# Fitting a minibinder to the UPF0434 protein KDE46_13155

The site on KDE46_13155, a UPF0434 protein from Chloroflexota, spreads nonpolar side chains across a helix and neighbouring loops, with charged residues among them. A binder has to cover this uneven, greasy surface without leaving polar groups buried and unpaired. The structures and binding effects described here may be plausible, but all are computed rather than measured.

Target sequence: MSDDLLKILVCPEDKGPLELVDDGKYLLNPRNGYRYPIRDGIPVMLIEEGKKNRTPSIASTNGAGASTEAEKAG

Starting minibinder, 86 residues: SEFVVVNIIENAPEDTPEEAIEAAGEVVANTKSPSVKEDLLKTFATEIIILLLKLLEKAKKNGDKKLLKKVKKGAKVVKRIVKKLA

This is the structural model for those sequences.
């Protein structure tokens, strides 16, 4: 069963595409790091919820020898 | 036509979300322009999910098992329509 619904849902903030991540538990906006949790089979498509679950240090870091060293003052 | 879809969803009776979903889905299905239809489908899906979230919270707060069943049925209806029209 393809999840065509999840593929067409858009971020309520920028209307851009979302990615299903965390083993199907979140819809990620890869542009700003917002993650919308899926509760009772329904994604919580509210900007405040996406912001709360945002990946705090996401900076579009790609692995492969990228800056993996944490910022100081950690 | 986006106004029509949003209006149907916003005026949905709280106890029959599946009917509003079907009605809004018909507006999307009858849209001739492929690019407009695609945008309407995205708006439709997003607005329906927001509606179902509000009704789900209300059903849990009130202990309304009938409404909870309708919310779950509405989720299945939106999935069916998206699969049909995508």
């Amino acid at each position: 069963m393809s999840d065509d619904l999840l593929k067409i849902l858009v971020c309520p903030e920028d209307k851009g595409p979302l990615e299903l991540v965390d083993d199907g538990k979140y819809l990620l906006n890869p542009r700003n790091g917002y993650r919308y949790p899926i509760r009772d089979g329904i994604p919580v498509m509210l900007i405040e919820e996406g912001k709360k679950n945002r990946t705090p240090s996401i900076a579009s870091t790609n692995g492969a020898g990228a800056s993996t060293e944490a910022e100081k003052a950690g | 036509s986006e106004f029509v879809v949003v209006n149907i969803i916003e005026n949905a009776p709280e106890d029959t979300p599946e009917e509003a979903i079907e009605a809004a889905g018909e507006v999307v299905a009858n849209t001739k322009s492929p690019s407009v239809k695609e945008d309407l489908l995205k708006t439709f899906a997003t607005e329906i999910i927001i509606l179902l979230l509000k009704l789900l919270e209300k059903a849990k707060k009130n202990g309304d098992k009938k409404l909870l069943k309708k919310v779950k049925k509405g989720a299945k209806v939106v999935k069916r329509i998206v699969k049909k029209l995508a």

The binder meets the target with helices 3 and 4. On helix 3, Leu41 and Ala45 rest against target Ile8, while Lys42, Ile49 and Leu53 face the target's loops. On helix 4, Lys79 and Val82 lie against the target's helix. This design is the first running best.

## Round 1: Position 49

Given threonine in place of Ile49, predicted binding stays level. On helix 3, the isoleucine touches target Leu9, Ile42, Pro43 and Met45, whereas the smaller, more polar threonine reaches only Met45. This suggests that isoleucine gains little from its wider contact. The change is not kept.

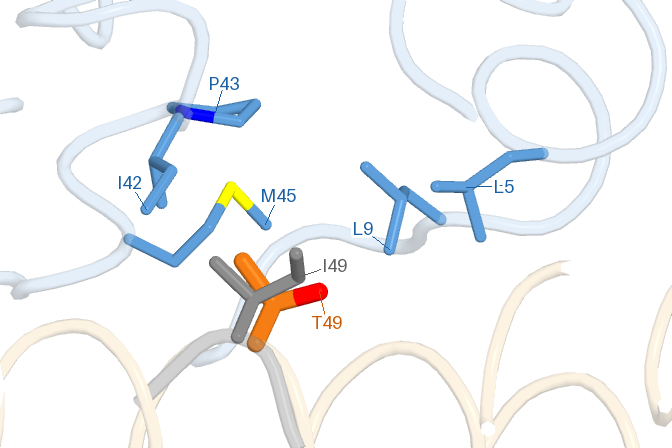
Threonine (orange) in place of binder Ile49 (gray), with target Leu5, Leu9, Ile42, Pro43 and Met45 in blue. Here and below, any dashes link polar atoms that lie close in one sampled model; the text counts only contacts that most of the models share.

## Round 2: Position 82

Once phenylalanine is introduced in place of Val82, the design is predicted to become a weaker binder. Valine on helix 4 nestles against target Asp4, Leu5 and Ile8. The variant has no reliable bound model, but the ring may be too bulky for that space.

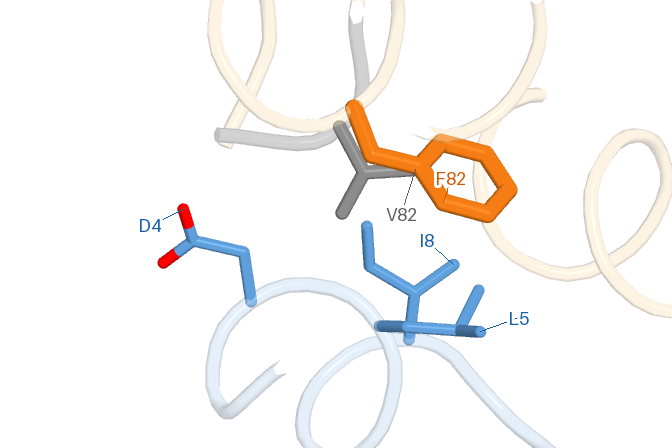
Phenylalanine in place of binder Val82, beside target Asp4, Leu5 and Ile8.

## Round 3: Positions 50 and 82

The variant with threonine in place of Ile50 and isoleucine in place of Val82 is predicted to bind less avidly than the running best. Ile50 on helix 3 only grazes target Met45, while Val82 sits against the target's helix. The new contacts are uncertain, and neither change can be blamed alone.

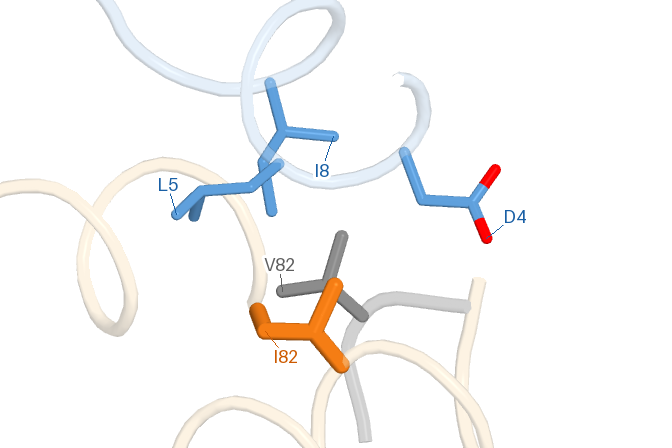
Isoleucine in place of binder Val82, with target Asp4, Leu5 and Ile8.

## Round 4: Positions 42 and 83

With leucine in place of Lys42 and histidine in place of Lys83, the design is expected to show far weaker binding than the running best. Lys42 on helix 3 lies against target Val10, and Lys83 on helix 4 just brushes target Asp4. Branched leucine may be a poor substitute for lysine's flexible stem, but the changes come together and the variant cannot be placed with confidence.

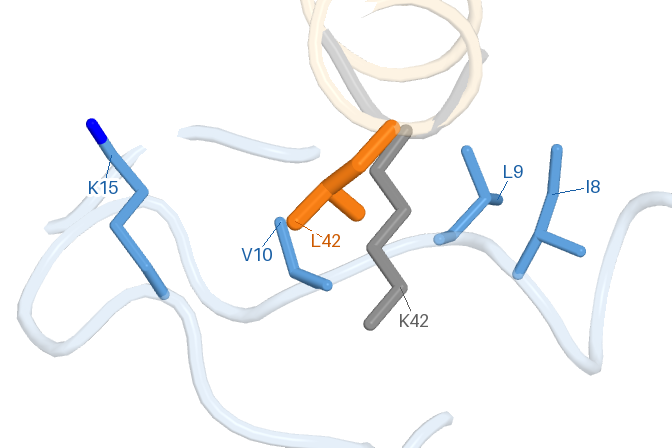
Leucine in place of binder Lys42, overlaid on the earlier complex near target Ile8, Leu9, Val10 and Lys15.

## Round 5: Position 49

Given lysine in place of Ile49, computed binding drops. Isoleucine faces a nonpolar patch that includes target Leu9, Pro43 and Met45. Where lysine would lie is unclear, but burying its charge probably costs more than accommodating neutral threonine.

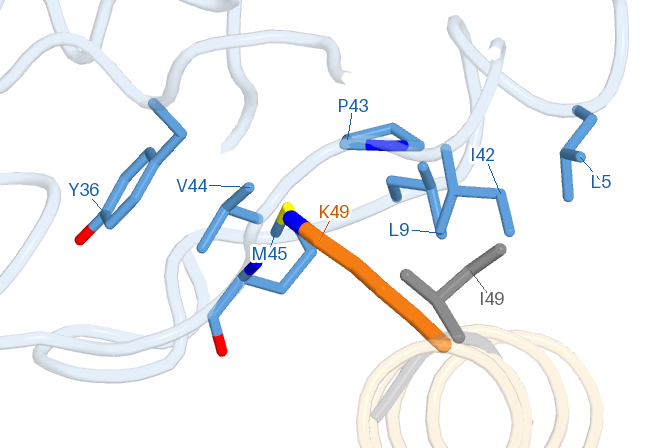
Lysine in place of binder Ile49, overlaid on the earlier complex near target Leu9, Ile42, Pro43 and Met45.

## Round 6: Positions 45 and 49

Once it has glycine in place of Ala45 and phenylalanine in place of Ile49, the design is expected to become a weaker binder. The original residues touch target Ile8 and the nonpolar patch respectively, and no dependable structure shows their replacements. Glycine may loosen helix 3 or the ring may fit poorly in this setting; the round cannot tell which.

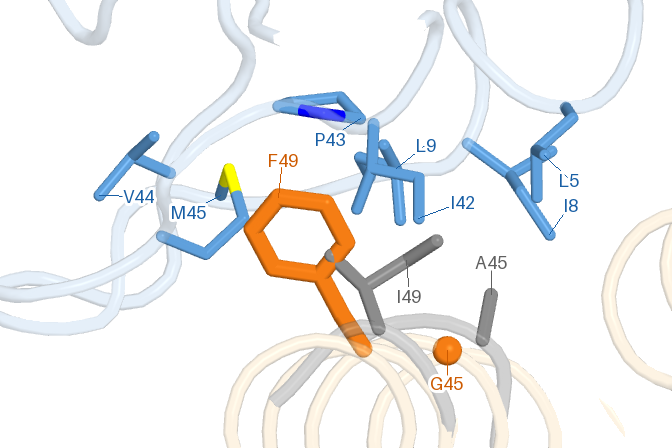
Glycine and phenylalanine in place of binder Ala45 and Ile49, overlaid on the earlier complex near target Ile8, Leu9, Pro43 and Met45.

## Round 7: Position 83

The variant with glycine in place of Lys83 is predicted to bind about as well as the running best. Either residue makes only glancing contact with target Asp4, so the lysine's charge appears to add little. Lys83 stays.

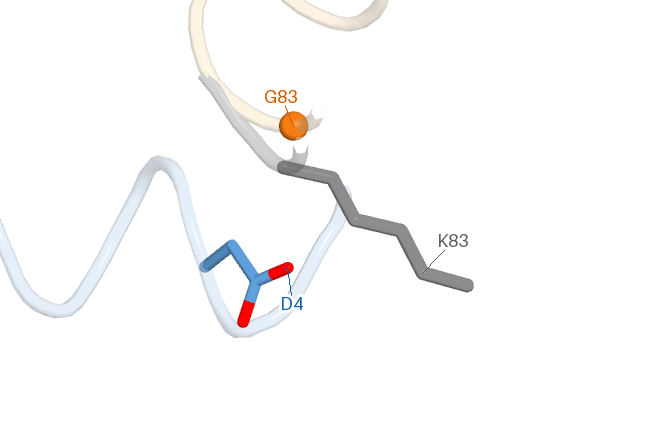
Glycine in place of binder Lys83, near target Asp4.

## Round 8: Position 82

With glutamate in place of Val82, the design is predicted to show weaker binding than the running best. Its bound arrangement is uncertain, but a carboxylate in valine's spot would plausibly be repelled by target Asp4 and poorly solvated beside Leu5 and Ile8.

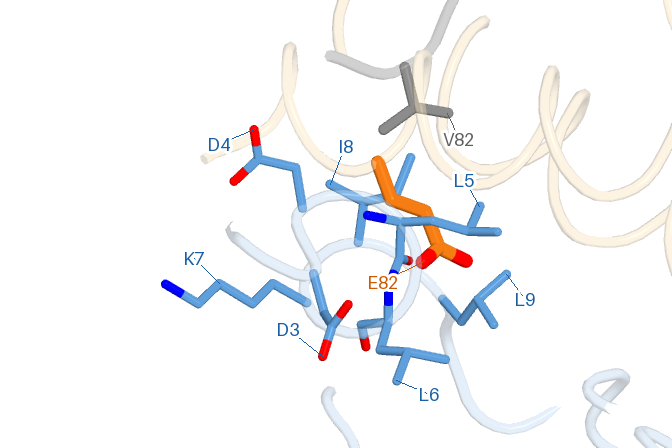
Glutamate in place of binder Val82, overlaid on the earlier complex along target Asp3 through Leu9.

## Round 9: Position 41

Given isoleucine in place of Leu41, predicted binding drops. Leucine on helix 3 leans on target Ile8, and the variant yields no trustworthy contacts. Since the two residues are isomers, shape or the lower helix preference of a beta-branched side chain may be responsible.

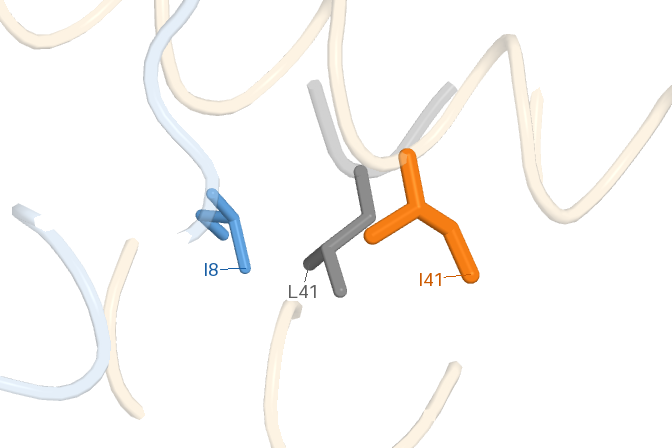
Isoleucine in place of binder Leu41, beside target Ile8.

## Round 10: Position 53

Once phenylalanine is introduced in place of Leu53, the design is predicted to become a tighter binder. From helix 3, leucine covers target Ile42 and Val44; the ring keeps both and extends to Leu46. The wider nonpolar coverage seems to outweigh a lost contact between binder Ile49 and target Ile42. This variant becomes the running best.

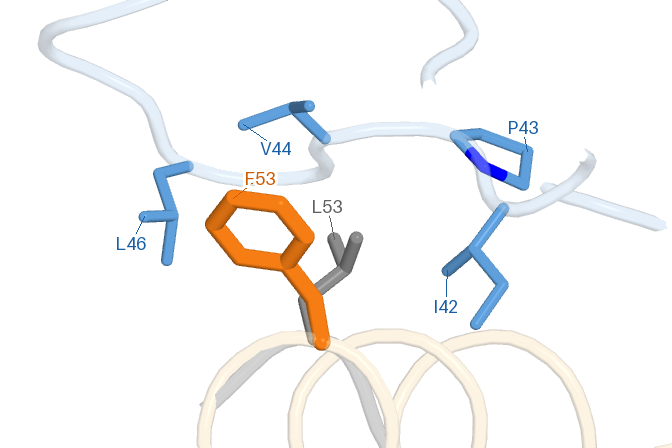
Phenylalanine in place of binder Leu53, with the old binder overlaid on the new complex near target Ile42, Pro43, Val44 and Leu46.

## Round 11: Positions 46 and 49

The variant with asparagine in place of Thr46 and phenylalanine in place of Ile49 is expected to bind far more avidly than the running best. Asn46 on helix 3 preserves threonine's hydrogen bond to the backbone of target Val10. Phe49 still touches target Leu9 and Pro43 but trades Met45 for Leu5.

Elsewhere, binder Ile50 gains target Leu46, and binder Leu52 and Val71 gain target Ile42. Binder Ala45 and Val78 lose target Ile8 and Leu5 respectively. The helices may be settling more snugly over the loops. Neither change earns sole credit, and round 6 suggests that the company Phe49 keeps matters. Both are carried forward.

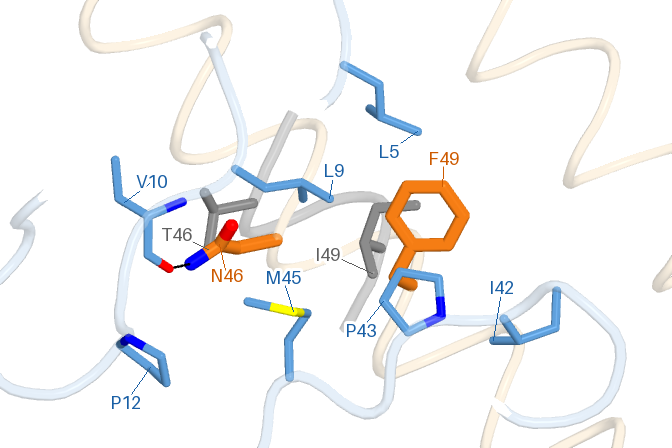
Asparagine and phenylalanine in place of binder Thr46 and Ile49, with target Leu5, Leu9, Val10, Pro43 and Met45.

## Round 12: Positions 53 and 82

With asparagine in place of Phe53 and isoleucine in place of Val82, the design is expected to show weaker binding than the running best. Position 53 keeps target Val44 but loses Leu46, and position 82 keeps target Leu5 and Ile8 but loses Asp4. Target Ile42 exchanges binder Leu56 and Val71 for Ala75. A new salt bridge from binder Glu57 to target Arg39 apparently cannot offset the thinner packing.

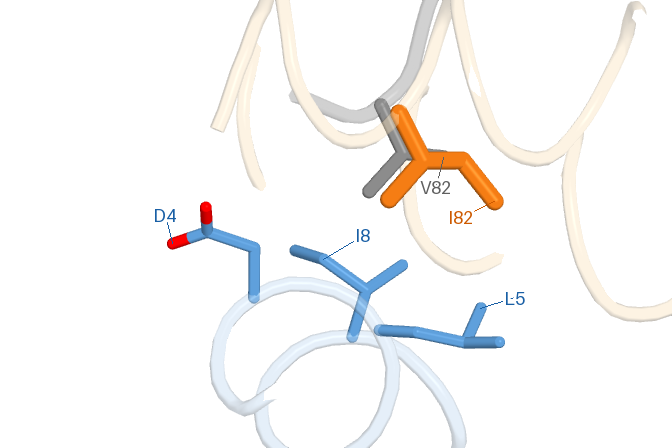
Isoleucine in place of binder Val82, beside target Asp4, Leu5 and Ile8.

## Round 13: Position 53

Given only asparagine in place of Phe53, modelled binding drops. Again the side chain reaches target Val44 but not Leu46, binder Leu56 and Val71 leave target Ile42, and the same salt bridge forms. Binder Lys72 also loses its hydrogen bond to the backbone of target Asp40. This change is enough by itself to lower predicted binding, probably because a small amide cannot cover the nonpolar surface under the ring.

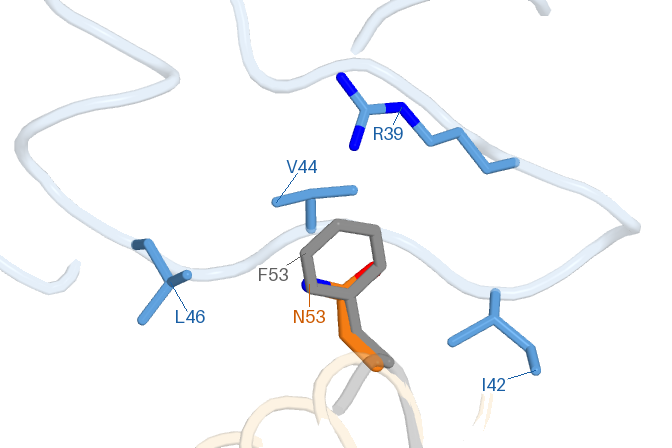
Asparagine in place of binder Phe53, with target Arg39, Ile42, Val44 and Leu46.

## Round 14: Positions 56 and 82

Once it has lysine in place of Leu56 and asparagine in place of Val82, the design is expected to become a far weaker binder. On helix 3, leucine's packing against target Asp40 and Ile42 gives way to a salt bridge with Asp40 and a hydrogen bond to the Arg39 backbone. Asn82 retains target Ile8 but loses Asp4 and Leu5. Even with another salt bridge, from binder Glu2 to target Lys15, the polar gains seem not to repay the combined loss of nonpolar contact.

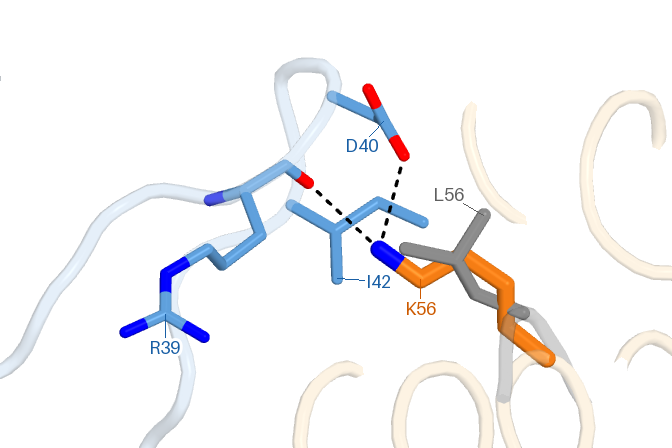
Lysine in place of binder Leu56, with target Arg39, Asp40 and Ile42.

## Round 15: Position 46

The variant with tryptophan in place of Asn46 is predicted to bind far less avidly than the running best. Asparagine, like threonine before it, hydrogen-bonds to the backbone of target Val10. No convincing complex emerges with tryptophan, whose indole may be too large to allow that close approach.

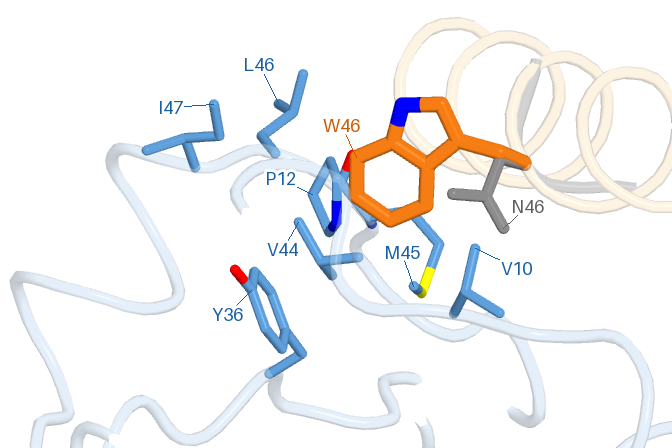
Tryptophan in place of binder Asn46, overlaid on the earlier complex near target Val10, Pro12, Tyr36 and Met45.

## Round 16: Position 48

With serine in place of Ile48, the design is expected to show stronger binding than the running best. Neither residue at this helix 3 position makes lasting contact with the target. The binder's terminal Ala86 now touches target Asp4, but the contacts do not really explain the gain. Ser48 joins the running best.

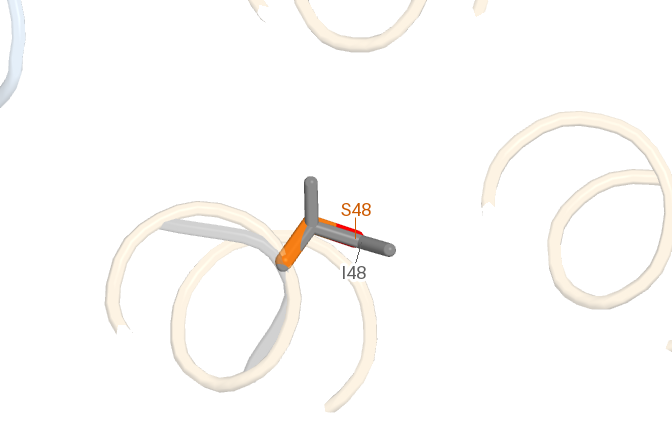
Serine in place of binder Ile48, with no target residue near enough to draw.

## Round 17: Position 50

Given threonine in place of Ile50, predicted binding drops. Isoleucine now sits against target Met45 and Leu46, which threonine only skims. The shorter, polar side chain probably leaves them less well covered.

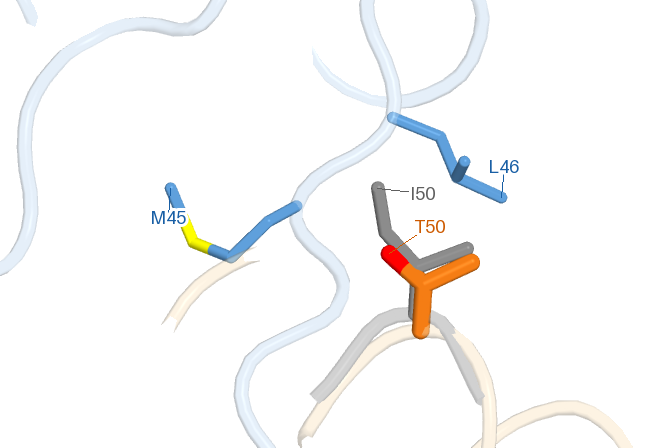
Threonine in place of binder Ile50, beside target Met45 and Leu46.

## Round 18: Position 83

Once arginine is introduced in place of Lys83, the design is computed to be neither a tighter nor a weaker binder. Both residues scarcely reach target Asp4, which fits the earlier indifference to glycine. The change is not kept.

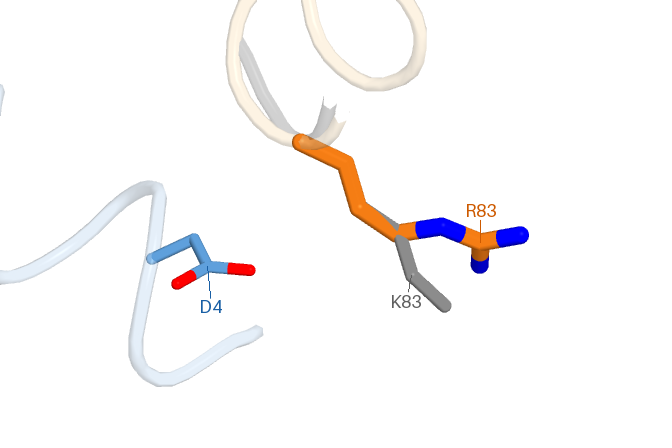
Arginine in place of binder Lys83, near target Asp4.

## Round 19: Position 42

The variant with serine in place of Lys42 is expected to bind far less avidly than the running best. Lysine lies across target Ile8 and Val10, presumably using its hydrocarbon stem. Serine's placement is unresolved, but it seems too short to do the same.

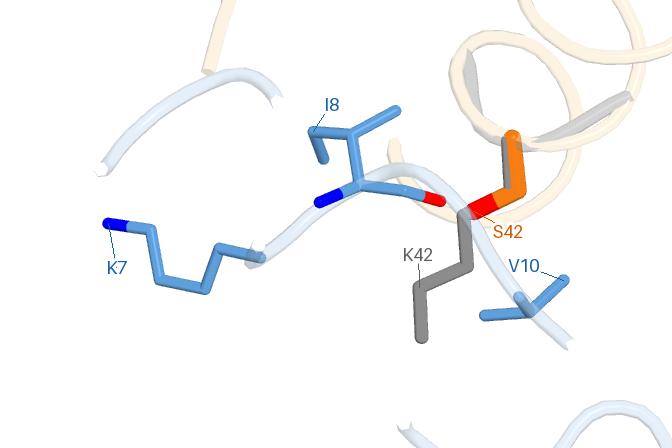
Serine in place of binder Lys42, overlaid on the earlier complex near target Lys7, Ile8 and Val10.

## What this target wants from a binder

The best design overall comes from round 16 and is predicted to bind far better than the start. It carries Asn46, Ser48, Phe49 and Phe53.

Final sequence: SEFVVVNIIENAPEDTPEEAIEAAGEVVANTKSPSVKEDLLKTFANESFILLFKLLEKAKKNGDKKLLKKVKKGAKVVKRIVKKLA

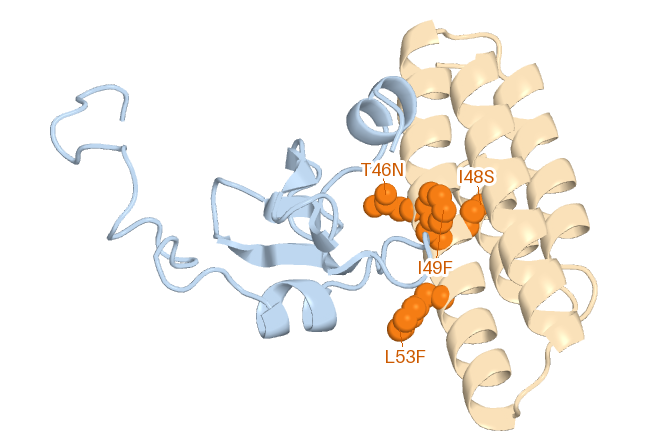
The final complex, with the target pale blue, the binder pale orange and side chains that differ from the start as orange spheres.

The predictions favor a broad nonpolar face on helix 3. Phe49 covers target Leu5, Leu9 and Pro43, Ile50 covers target Met45 and Leu46, and Phe53 covers target Val44 and Leu46. Binder Leu52 and Leu56, with Val71 from helix 4, surround target Ile42, while binder Lys60 forms a salt bridge with target Asp40.

They also favor leucine at binder position 41, a long lysine at 42, a compact hydrogen-bonding residue at 46 and a small nonpolar valine at 82. Asn46 and Phe49 are supported only as a pair, Ser48 seems to help indirectly, and position 83 tolerates glycine or arginine.

They argue against burying charge at 49 or 82, placing large rings at 46 or 82, using isoleucine at 41, and putting short polar residues at 42, 50 or 53. Wherever a variant here trades nonpolar packing for salt bridges, its predicted binding falls.